Interviewer: The target is the divalent-cation tolerance protein CutA from Crateriforma: MNNSVAAMVQVVTTVETSEQSEQLAGQLLDARLAACIQVDGPIRSHYVWKETRQSANEYRLVIKTRSELTESLVRRLSEIHPYETPEILVTPVIWAAKDYLAWVREQTDGA

The starting nanobody, numbered sequentially along its chain, is: QVQLVETGGGLVQAGGSLRLSCATSGFTFRIGLVGWYRQAPGKERELVASINKNGFPMYADSVKGRFTISRDNAKNTISLEMNSLKPDDTAVYYCNIKEGPKGRDSNWGQGTQVTVSS

Folding the sequences together gives this model.
Amino acid sequence: MNNSVAAMVQVVTTVETSEQSEQLAGQLLDARLAACIQVDGPIRSHYVWKETRQSANEYRLVIKTRSELTESLVRRLSEIHPYETPEILVTPVIWAAKDYLAWVREQTDGA
Amino acid sequence: QVQLVETGGGLVQAGGSLRLSCATSGFTFRIGLVGWYRQAPGKERELVASINKNGFPMYADSVKGRFTISRDNAKNTISLEMNSLKPDDTAVYYCNIKEGPKGRDSNWGQGTQVTVSS
Repeated sequence: MNNSVAAMVQVVTTVETSEQSEQLAGQLLDARLAACIQVDGPIRSHYVWKETRQSANEYRLVIKTRSELTESLVRRLSEIHPYETPEILVTPVIWAAKDYLAWVREQTDGA
Repeated sequence: QVQLVETGGGLVQAGGSLRLSCATSGFTFRIGLVGWYRQAPGKERELVASINKNGFPMYADSVKGRFTISRDNAKNTISLEMNSLKPDDTAVYYCNIKEGPKGRDSNWGQGTQVTVSS
């Protein structure tokens, strides 16, 4: 592992309902796969599906965890996600405040 | 073409149980989110339970611990076991399948009435 590997990541996904977002957040926190999950919504999503323009309200989850848990988190999220083809995007965090990062590590210890 | 037919509704006393079933044809369970919704008079249709392509269920808080959703790919059926029924569970129950990000290729059954009396 070289020095360019980020210490933590943000993972973004979306779901149809606020209740689904709460259930996903609970599952991930209970498994200690994330330190914090922020839920945003409703947001308006525009996309093309089967050559037809679609739009829909969604709820966005922004998930904070340490980089070492990326594979486990993505695997679990894919396993429990209500969508057939979910948006799951991982972004490295290039900088985090020292005390915040320590807290993230504590909250995900034992995952 | 996907077709959905609900059965198993009826009148039941509070505390009782019912099992709803949804027969599907043309539906591929490996690629669809499937679920049960209900609509009481004067209210909007609400999600009761869903089960994803991997068999993971999700439940509305109001039914958690009392209802169980399952899917049987061999029989092309989606089931909802409803236990400890309450008058507040009275509604028309609809079977649904959704494909893609938001289910724009959604199909609904005709609905089955569930009535819970005290």

Designer: All structures and outcomes here are model predictions, with no experimental testing behind them.

Interviewer: The first step puts valine in place of the binder's Asn54, in CDR2. What happens?

Designer: The modelled interaction gets weaker. Asn54 hydrogen-bonds to the backbone of the target's Ser78 and Glu79, in a helix. Valine can only rest against Glu79, so the lost polar grip is a likely cause. The starting design remains the current lead.

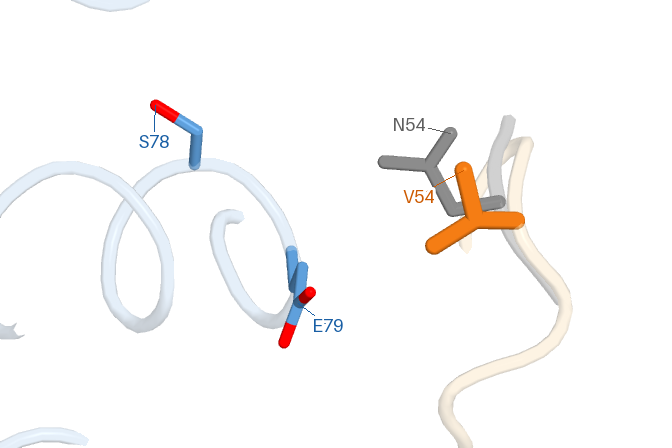
Valine (orange) in place of Asn54 (gray), with the target's Ser78 and Glu79 in blue. In every panel, a dashed line is a polar contact in that particular model; the text follows the consensus of the predictions, so the two can differ.

Interviewer: What about asparagine in place of Gly103, in CDR3?

Designer: That is predicted to bind more tightly, and it becomes the current lead. Glycine has no lasting contact, whereas asparagine hydrogen-bonds to the backbone of the target's Pro82 and lies against Tyr83. The binder's Lys102 also gains contact with the target's Ser45 and Tyr83. A small amide seems well suited to this loop's exposed backbone.

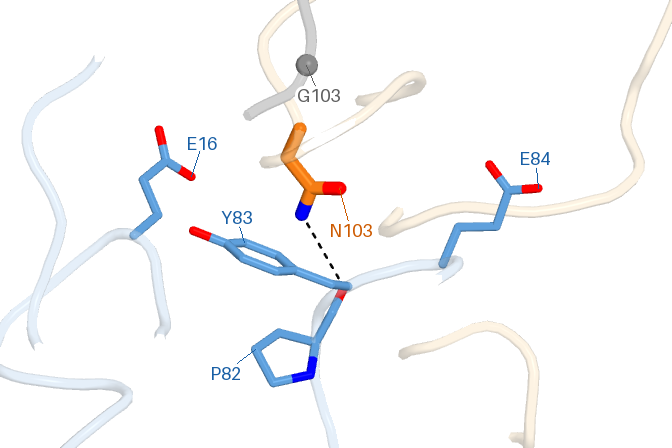
Asparagine in place of Gly103, near the target's Pro82, Tyr83 and Glu84.

Interviewer: And tyrosine in place of Leu33, in CDR1?

Designer: Predicted affinity falls sharply. Tyrosine keeps leucine's contact with the target's Pro82 and adds a hydrogen bond to Gln20. However, the binder's Lys102 loses the target's Ser45 and Tyr83, and its Asp105 loses a hydrogen bond to the target's Trp49. The larger ring may disturb how CDR3 sits.

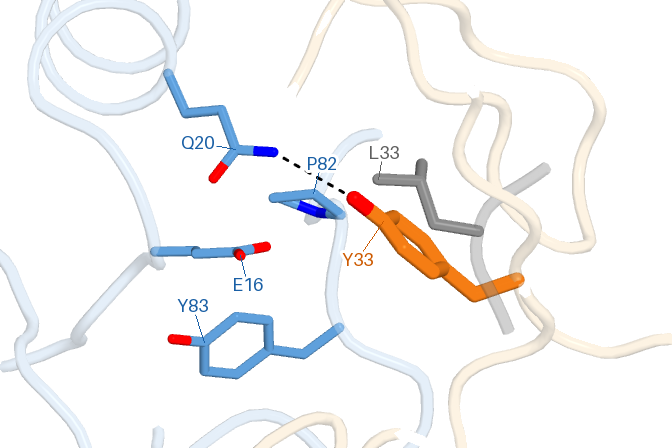
Tyrosine in place of Leu33, with the target's Gln20 and Pro82.

Interviewer: How does isoleucine in place of the new Asn103 fare?

Designer: It is expected to hurt. Isoleucine touches the target's Glu16, Ala56 and Tyr83, and its backbone bonds to Tyr47, but the hydrogen bond to Pro82 disappears. The binder shifts, and its Lys102 leaves the target's Ser45, Glu58 and Tyr83. The new nonpolar contact apparently cannot make up for that.

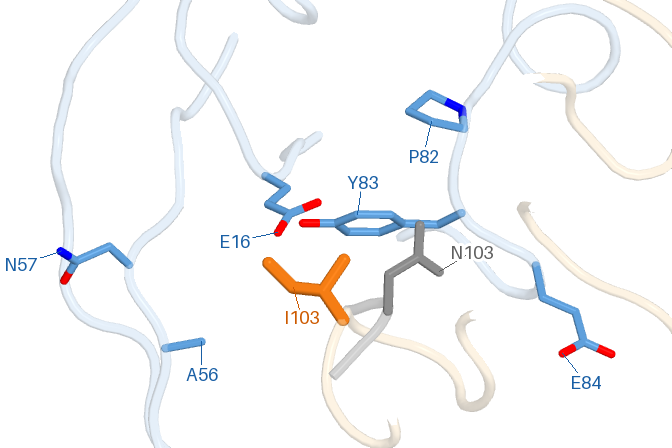
Isoleucine in place of Asn103, among the target's Glu16, Ala56, Pro82 and Tyr83.

Interviewer: What does histidine in place of Lys98, in CDR3, do?

Designer: This version is predicted to bind more weakly. Lysine forms a salt bridge with the target's Glu16, while histidine, shorter and mostly uncharged, only grazes it. The binder's Asn103 also loses its bond to the target's Pro82. Reach and charge probably both matter here.

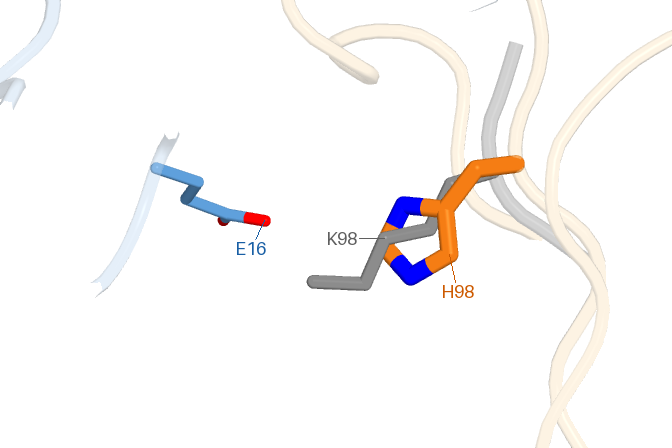
Histidine in place of Lys98, beside the target's Glu16.

Interviewer: Suppose we take arginine in place of Asn103.

Designer: The modelled interaction gets much weaker. Arginine gives up the target's Pro82 and Tyr83 to form a salt bridge with Glu16, and the binder's Lys98 loses its own bridge to that residue. In CDR2, Lys53 and Asn54 lose hydrogen bonds too. Arginine seems to compete for a partner that is already taken.

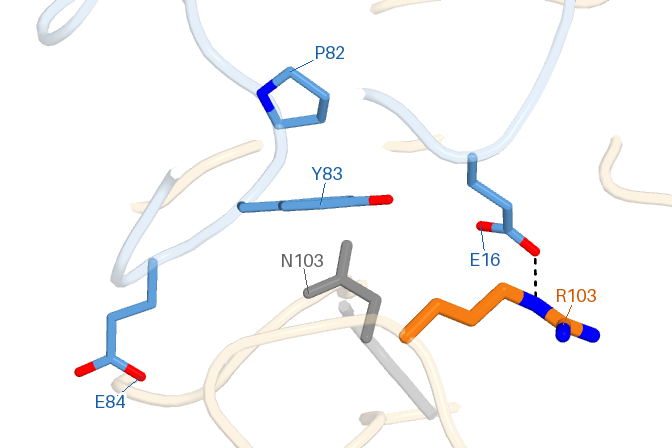
Arginine in place of Asn103, with the target's Glu16, Pro82 and Tyr83.

Interviewer: Next door in CDR3, what about isoleucine in place of Arg104?

Designer: Predicted affinity stays about level, so the current lead stands. Arginine pairs with the target's Glu16 and touches Ala56, while isoleucine leans on Trp49 instead. The binder's Asn103 loses its bond to the target's Pro82, but the nonpolar contact with the tryptophan ring may offset the losses.

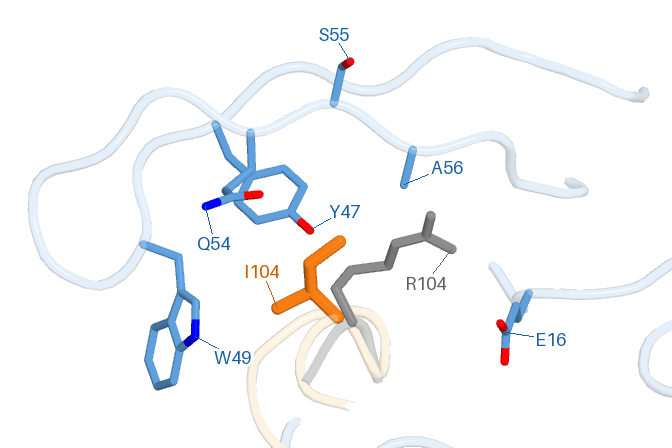
Isoleucine in place of Arg104, near the target's Glu16, Trp49 and Ala56.

Interviewer: And methionine in place of Gly100, also in CDR3?

Designer: That edit is expected to hurt. Glycine just brushes the target's Trp49 and Glu84, whereas methionine presses against Tyr47 and Trp49. The binder shifts, and its Pro101, Lys102 and Asn103 lose contacts with the target's Trp49, Tyr83 and Pro82, respectively. The added bulk appears to displace its neighbors.

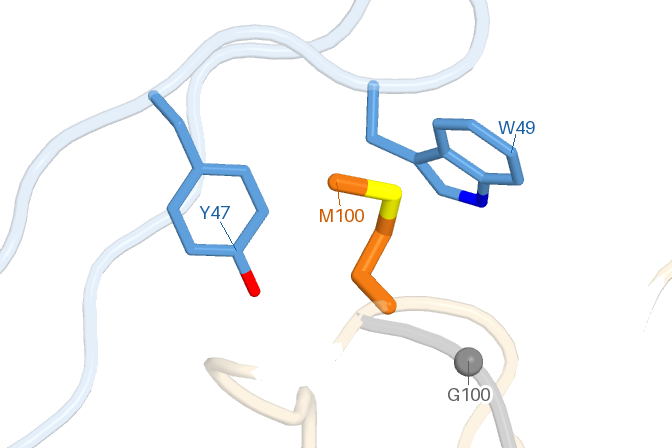
Methionine in place of Gly100, against the target's Tyr47 and Trp49.

Interviewer: What happens with asparagine in place of Gly100?

Designer: Predicted affinity falls. Asparagine settles against the target's Trp49, and the binder's Lys102 gains a salt bridge with the target's Glu87 but loses contact with Ser45 and Glu58. Since polar and nonpolar replacements both fare worse, the loop may need glycine's small size or backbone freedom.

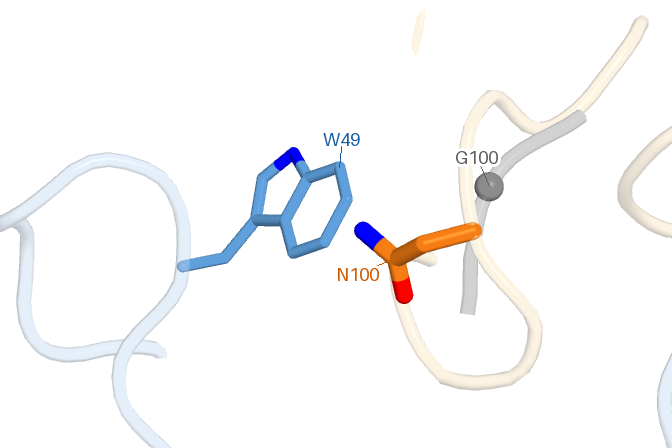
Asparagine in place of Gly100, next to the target's Trp49.

Interviewer: Back in CDR1, how about arginine in place of Leu33?

Designer: It is predicted to bind far more weakly. Arginine still touches the target's Pro82 and adds a salt bridge to Glu16, yet the binder's Lys102 loses the target's Ser45 and Tyr83, just as with tyrosine. Both results suggest that a compact nonpolar side chain fits best beside that proline.

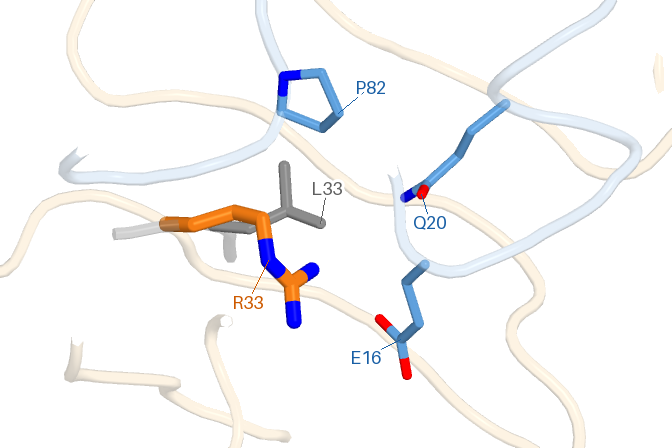
Arginine in place of Leu33, with the target's Glu16 and Pro82.

Interviewer: What comes of tyrosine in place of Lys102, in CDR3?

Designer: The modelled interaction weakens. Lysine lies along the target's Ser45, Tyr47, Glu58 and Tyr83 and forms a salt bridge with Glu58. Tyrosine keeps only the contact with Tyr47 and Glu58, without the charge pairing, and the binder's Asn103 loses its bond to the target's Pro82. A flexible chain with a positive tip seems the better match.

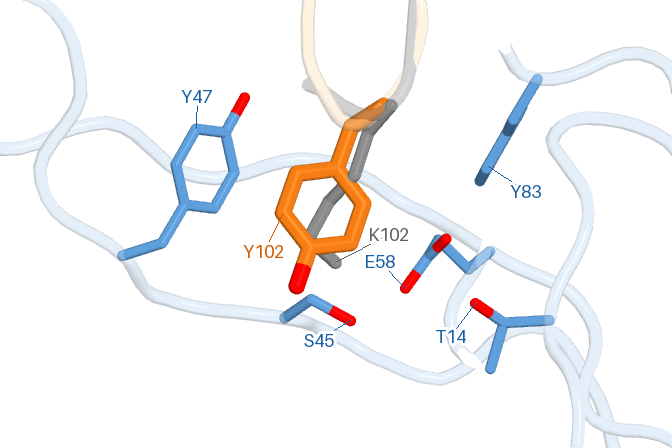
Tyrosine in place of Lys102, among the target's Ser45, Tyr47, Glu58 and Tyr83.

Interviewer: And tyrosine in place of Lys98?

Designer: Expect that to hurt. Tyrosine reaches the target's Glu16, but with a hydrogen bond instead of a salt bridge, and the binder's Asn103 lets go of the target's Pro82 and Tyr83. Taken with histidine, this suggests that a ring is a poor substitute for lysine's charge and slim shape.

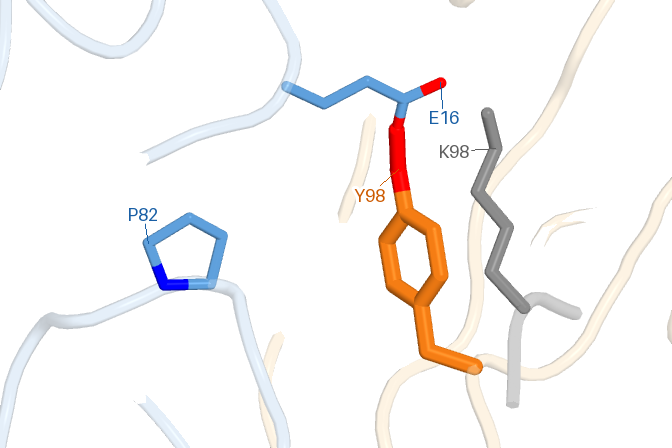
Tyrosine in place of Lys98, near the target's Glu16 and Pro82.

Interviewer: How does tryptophan in place of Glu99, in CDR3, turn out?

Designer: Predicted affinity rises, and this becomes the current lead, with Asn103 retained. The glutamate has no persistent target contact at this stage, and tryptophan only skims the target's Glu84, so the contacts don't explain the gain. Removing a negative charge near Glu84 or steadying the loop could contribute, but both are guesses.

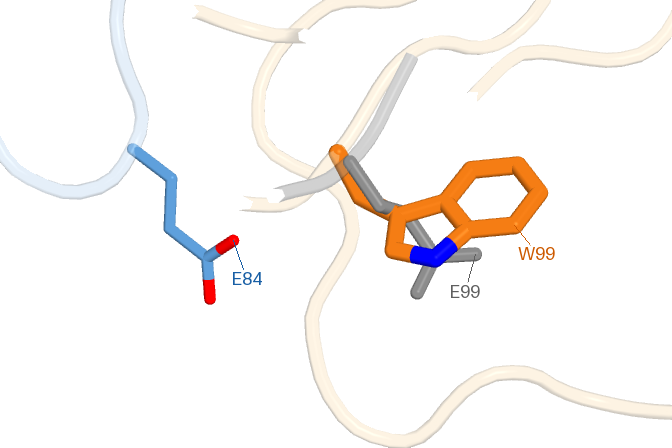
Tryptophan in place of Glu99, near the target's Glu84.

Interviewer: On that background, what about serine in place of Asn54?

Designer: The modelled interaction is essentially unchanged, so asparagine stays. Serine touches the target's Glu79 without asparagine's hydrogen bonds to the backbone of Ser78 and Glu79. Those bonds therefore look dispensable, and valine's trouble may lie more in its branched, nonpolar side chain.

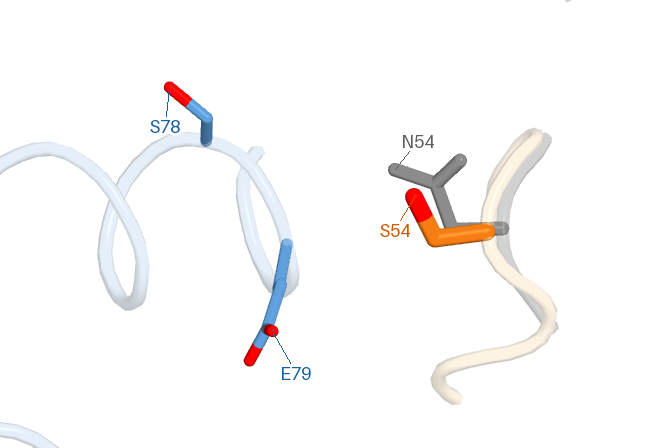
Serine in place of Asn54, beside the target's Ser78 and Glu79.

Interviewer: And valine in place of Asn52, also in CDR2?

Designer: The design is predicted to bind more weakly. Asn52 hydrogen-bonds to the backbone of the target's Glu79, Ile80 and His81, where the helix ends. Valine sits against Ile80, His81 and Pro82 but cannot satisfy those backbone groups, which probably accounts for the drop. The binder's Asn54 and Tyr59 also lose bonds, to the target's Glu79 and Gln23 respectively.

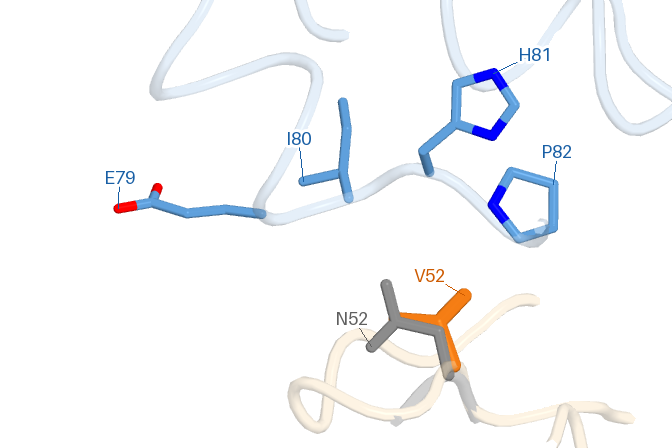
Valine in place of Asn52, with the target's Glu79, Ile80, His81 and Pro82.

Interviewer: What does isoleucine in place of Asn54 give?

Designer: A fall in predicted affinity. Like valine and serine, it trades the backbone hydrogen bonds for simple contact with the target's Glu79. Only serine is tolerated among those replacements, which points to a preference for small polar side chains here.

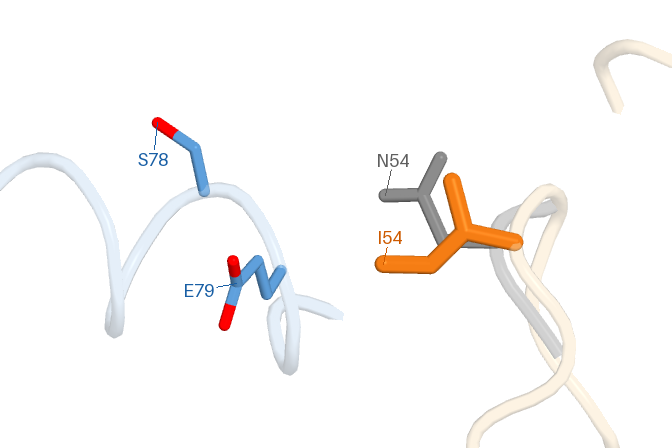
Isoleucine in place of Asn54, beside the target's Ser78 and Glu79.

Interviewer: How about tyrosine in place of Asn103?

Designer: That is expected to hurt badly. In the current lead, asparagine bonds to the backbone of the target's Pro82 and Glu84 and touches Tyr83. Tyrosine contacts Pro82 and Tyr83 and bonds to their backbone, but the binder's Lys53, Pro101 and Lys102 lose side-chain contact with the target's Glu84, Tyr47 and Tyr83, respectively. The ring may be too bulky.

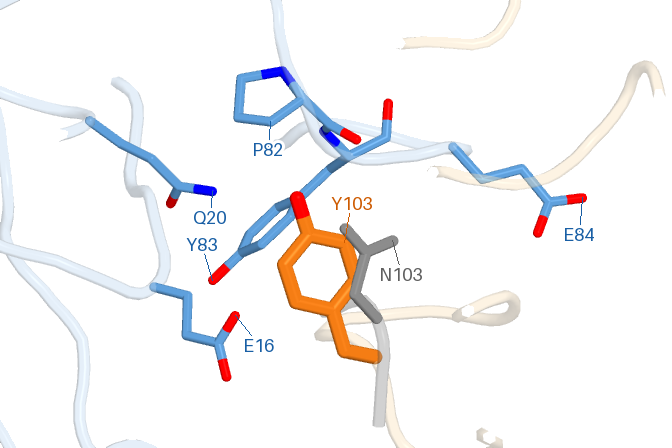
Tyrosine in place of Asn103, with the target's Pro82, Tyr83 and Glu84.

Interviewer: And glycine in place of Asn103, restoring the original residue?

Designer: The modelled interaction gets weaker. Glycine hardly reaches the target's Tyr83, and the hydrogen bonds to Pro82 and Glu84 vanish. The binder's Lys53 and Pro101 lose contacts as well. So asparagine appears to help with or without Trp99.

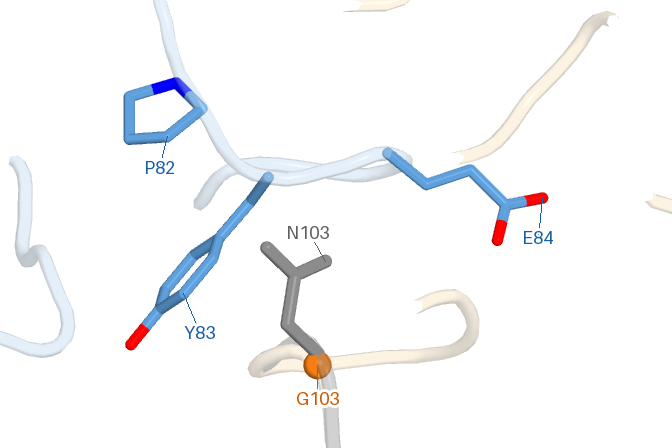
Glycine in place of Asn103, near the target's Pro82, Tyr83 and Glu84.

Interviewer: Which design comes out best overall?

Designer: The one with asparagine in place of Gly103 and tryptophan in place of Glu99. It has a confidently modelled interface and is predicted to bind more tightly than the start: QVQLVETGGGLVQAGGSLRLSCATSGFTFRIGLVGWYRQAPGKERELVASINKNGFPMYADSVKGRFTISRDNAKNTISLEMNSLKPDDTAVYYCNIKWGPKNRDSNWGQGTQVTVSS

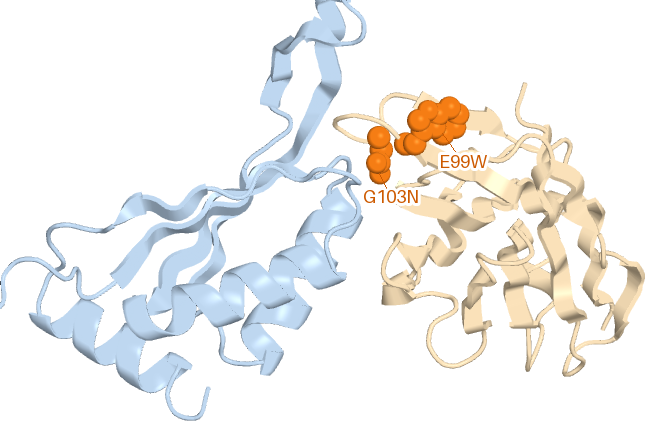
The final complex, with the target pale blue, the binder pale orange and the changed side chains as orange spheres.

Interviewer: So what does this target want from a binder?

Designer: The predictions favor small polar side chains along the target's backbone from Ser78 to Glu84: asparagine at binder positions 52 and 103, and asparagine or serine at 54. They favor lysine at 98 and 102, pairing with the target's Glu16 and Glu58, along with compact leucine at 33 and glycine at 100. Tryptophan is preferred to glutamate at 99 for unclear reasons, while 104 accepts arginine or isoleucine.

The binder's Phe56 and Met58 cover the target's helices, and its Pro101 and Asp105 engage the target's Trp49, though no step varies them.

The edits to avoid are branched nonpolar residues at 52, 54 and 103, rings replacing the lysines at 98 and 102, added bulk at 100, and above all tyrosine or arginine at 33 or 103. In these models, a new contact often comes at the expense of those its neighbors already make.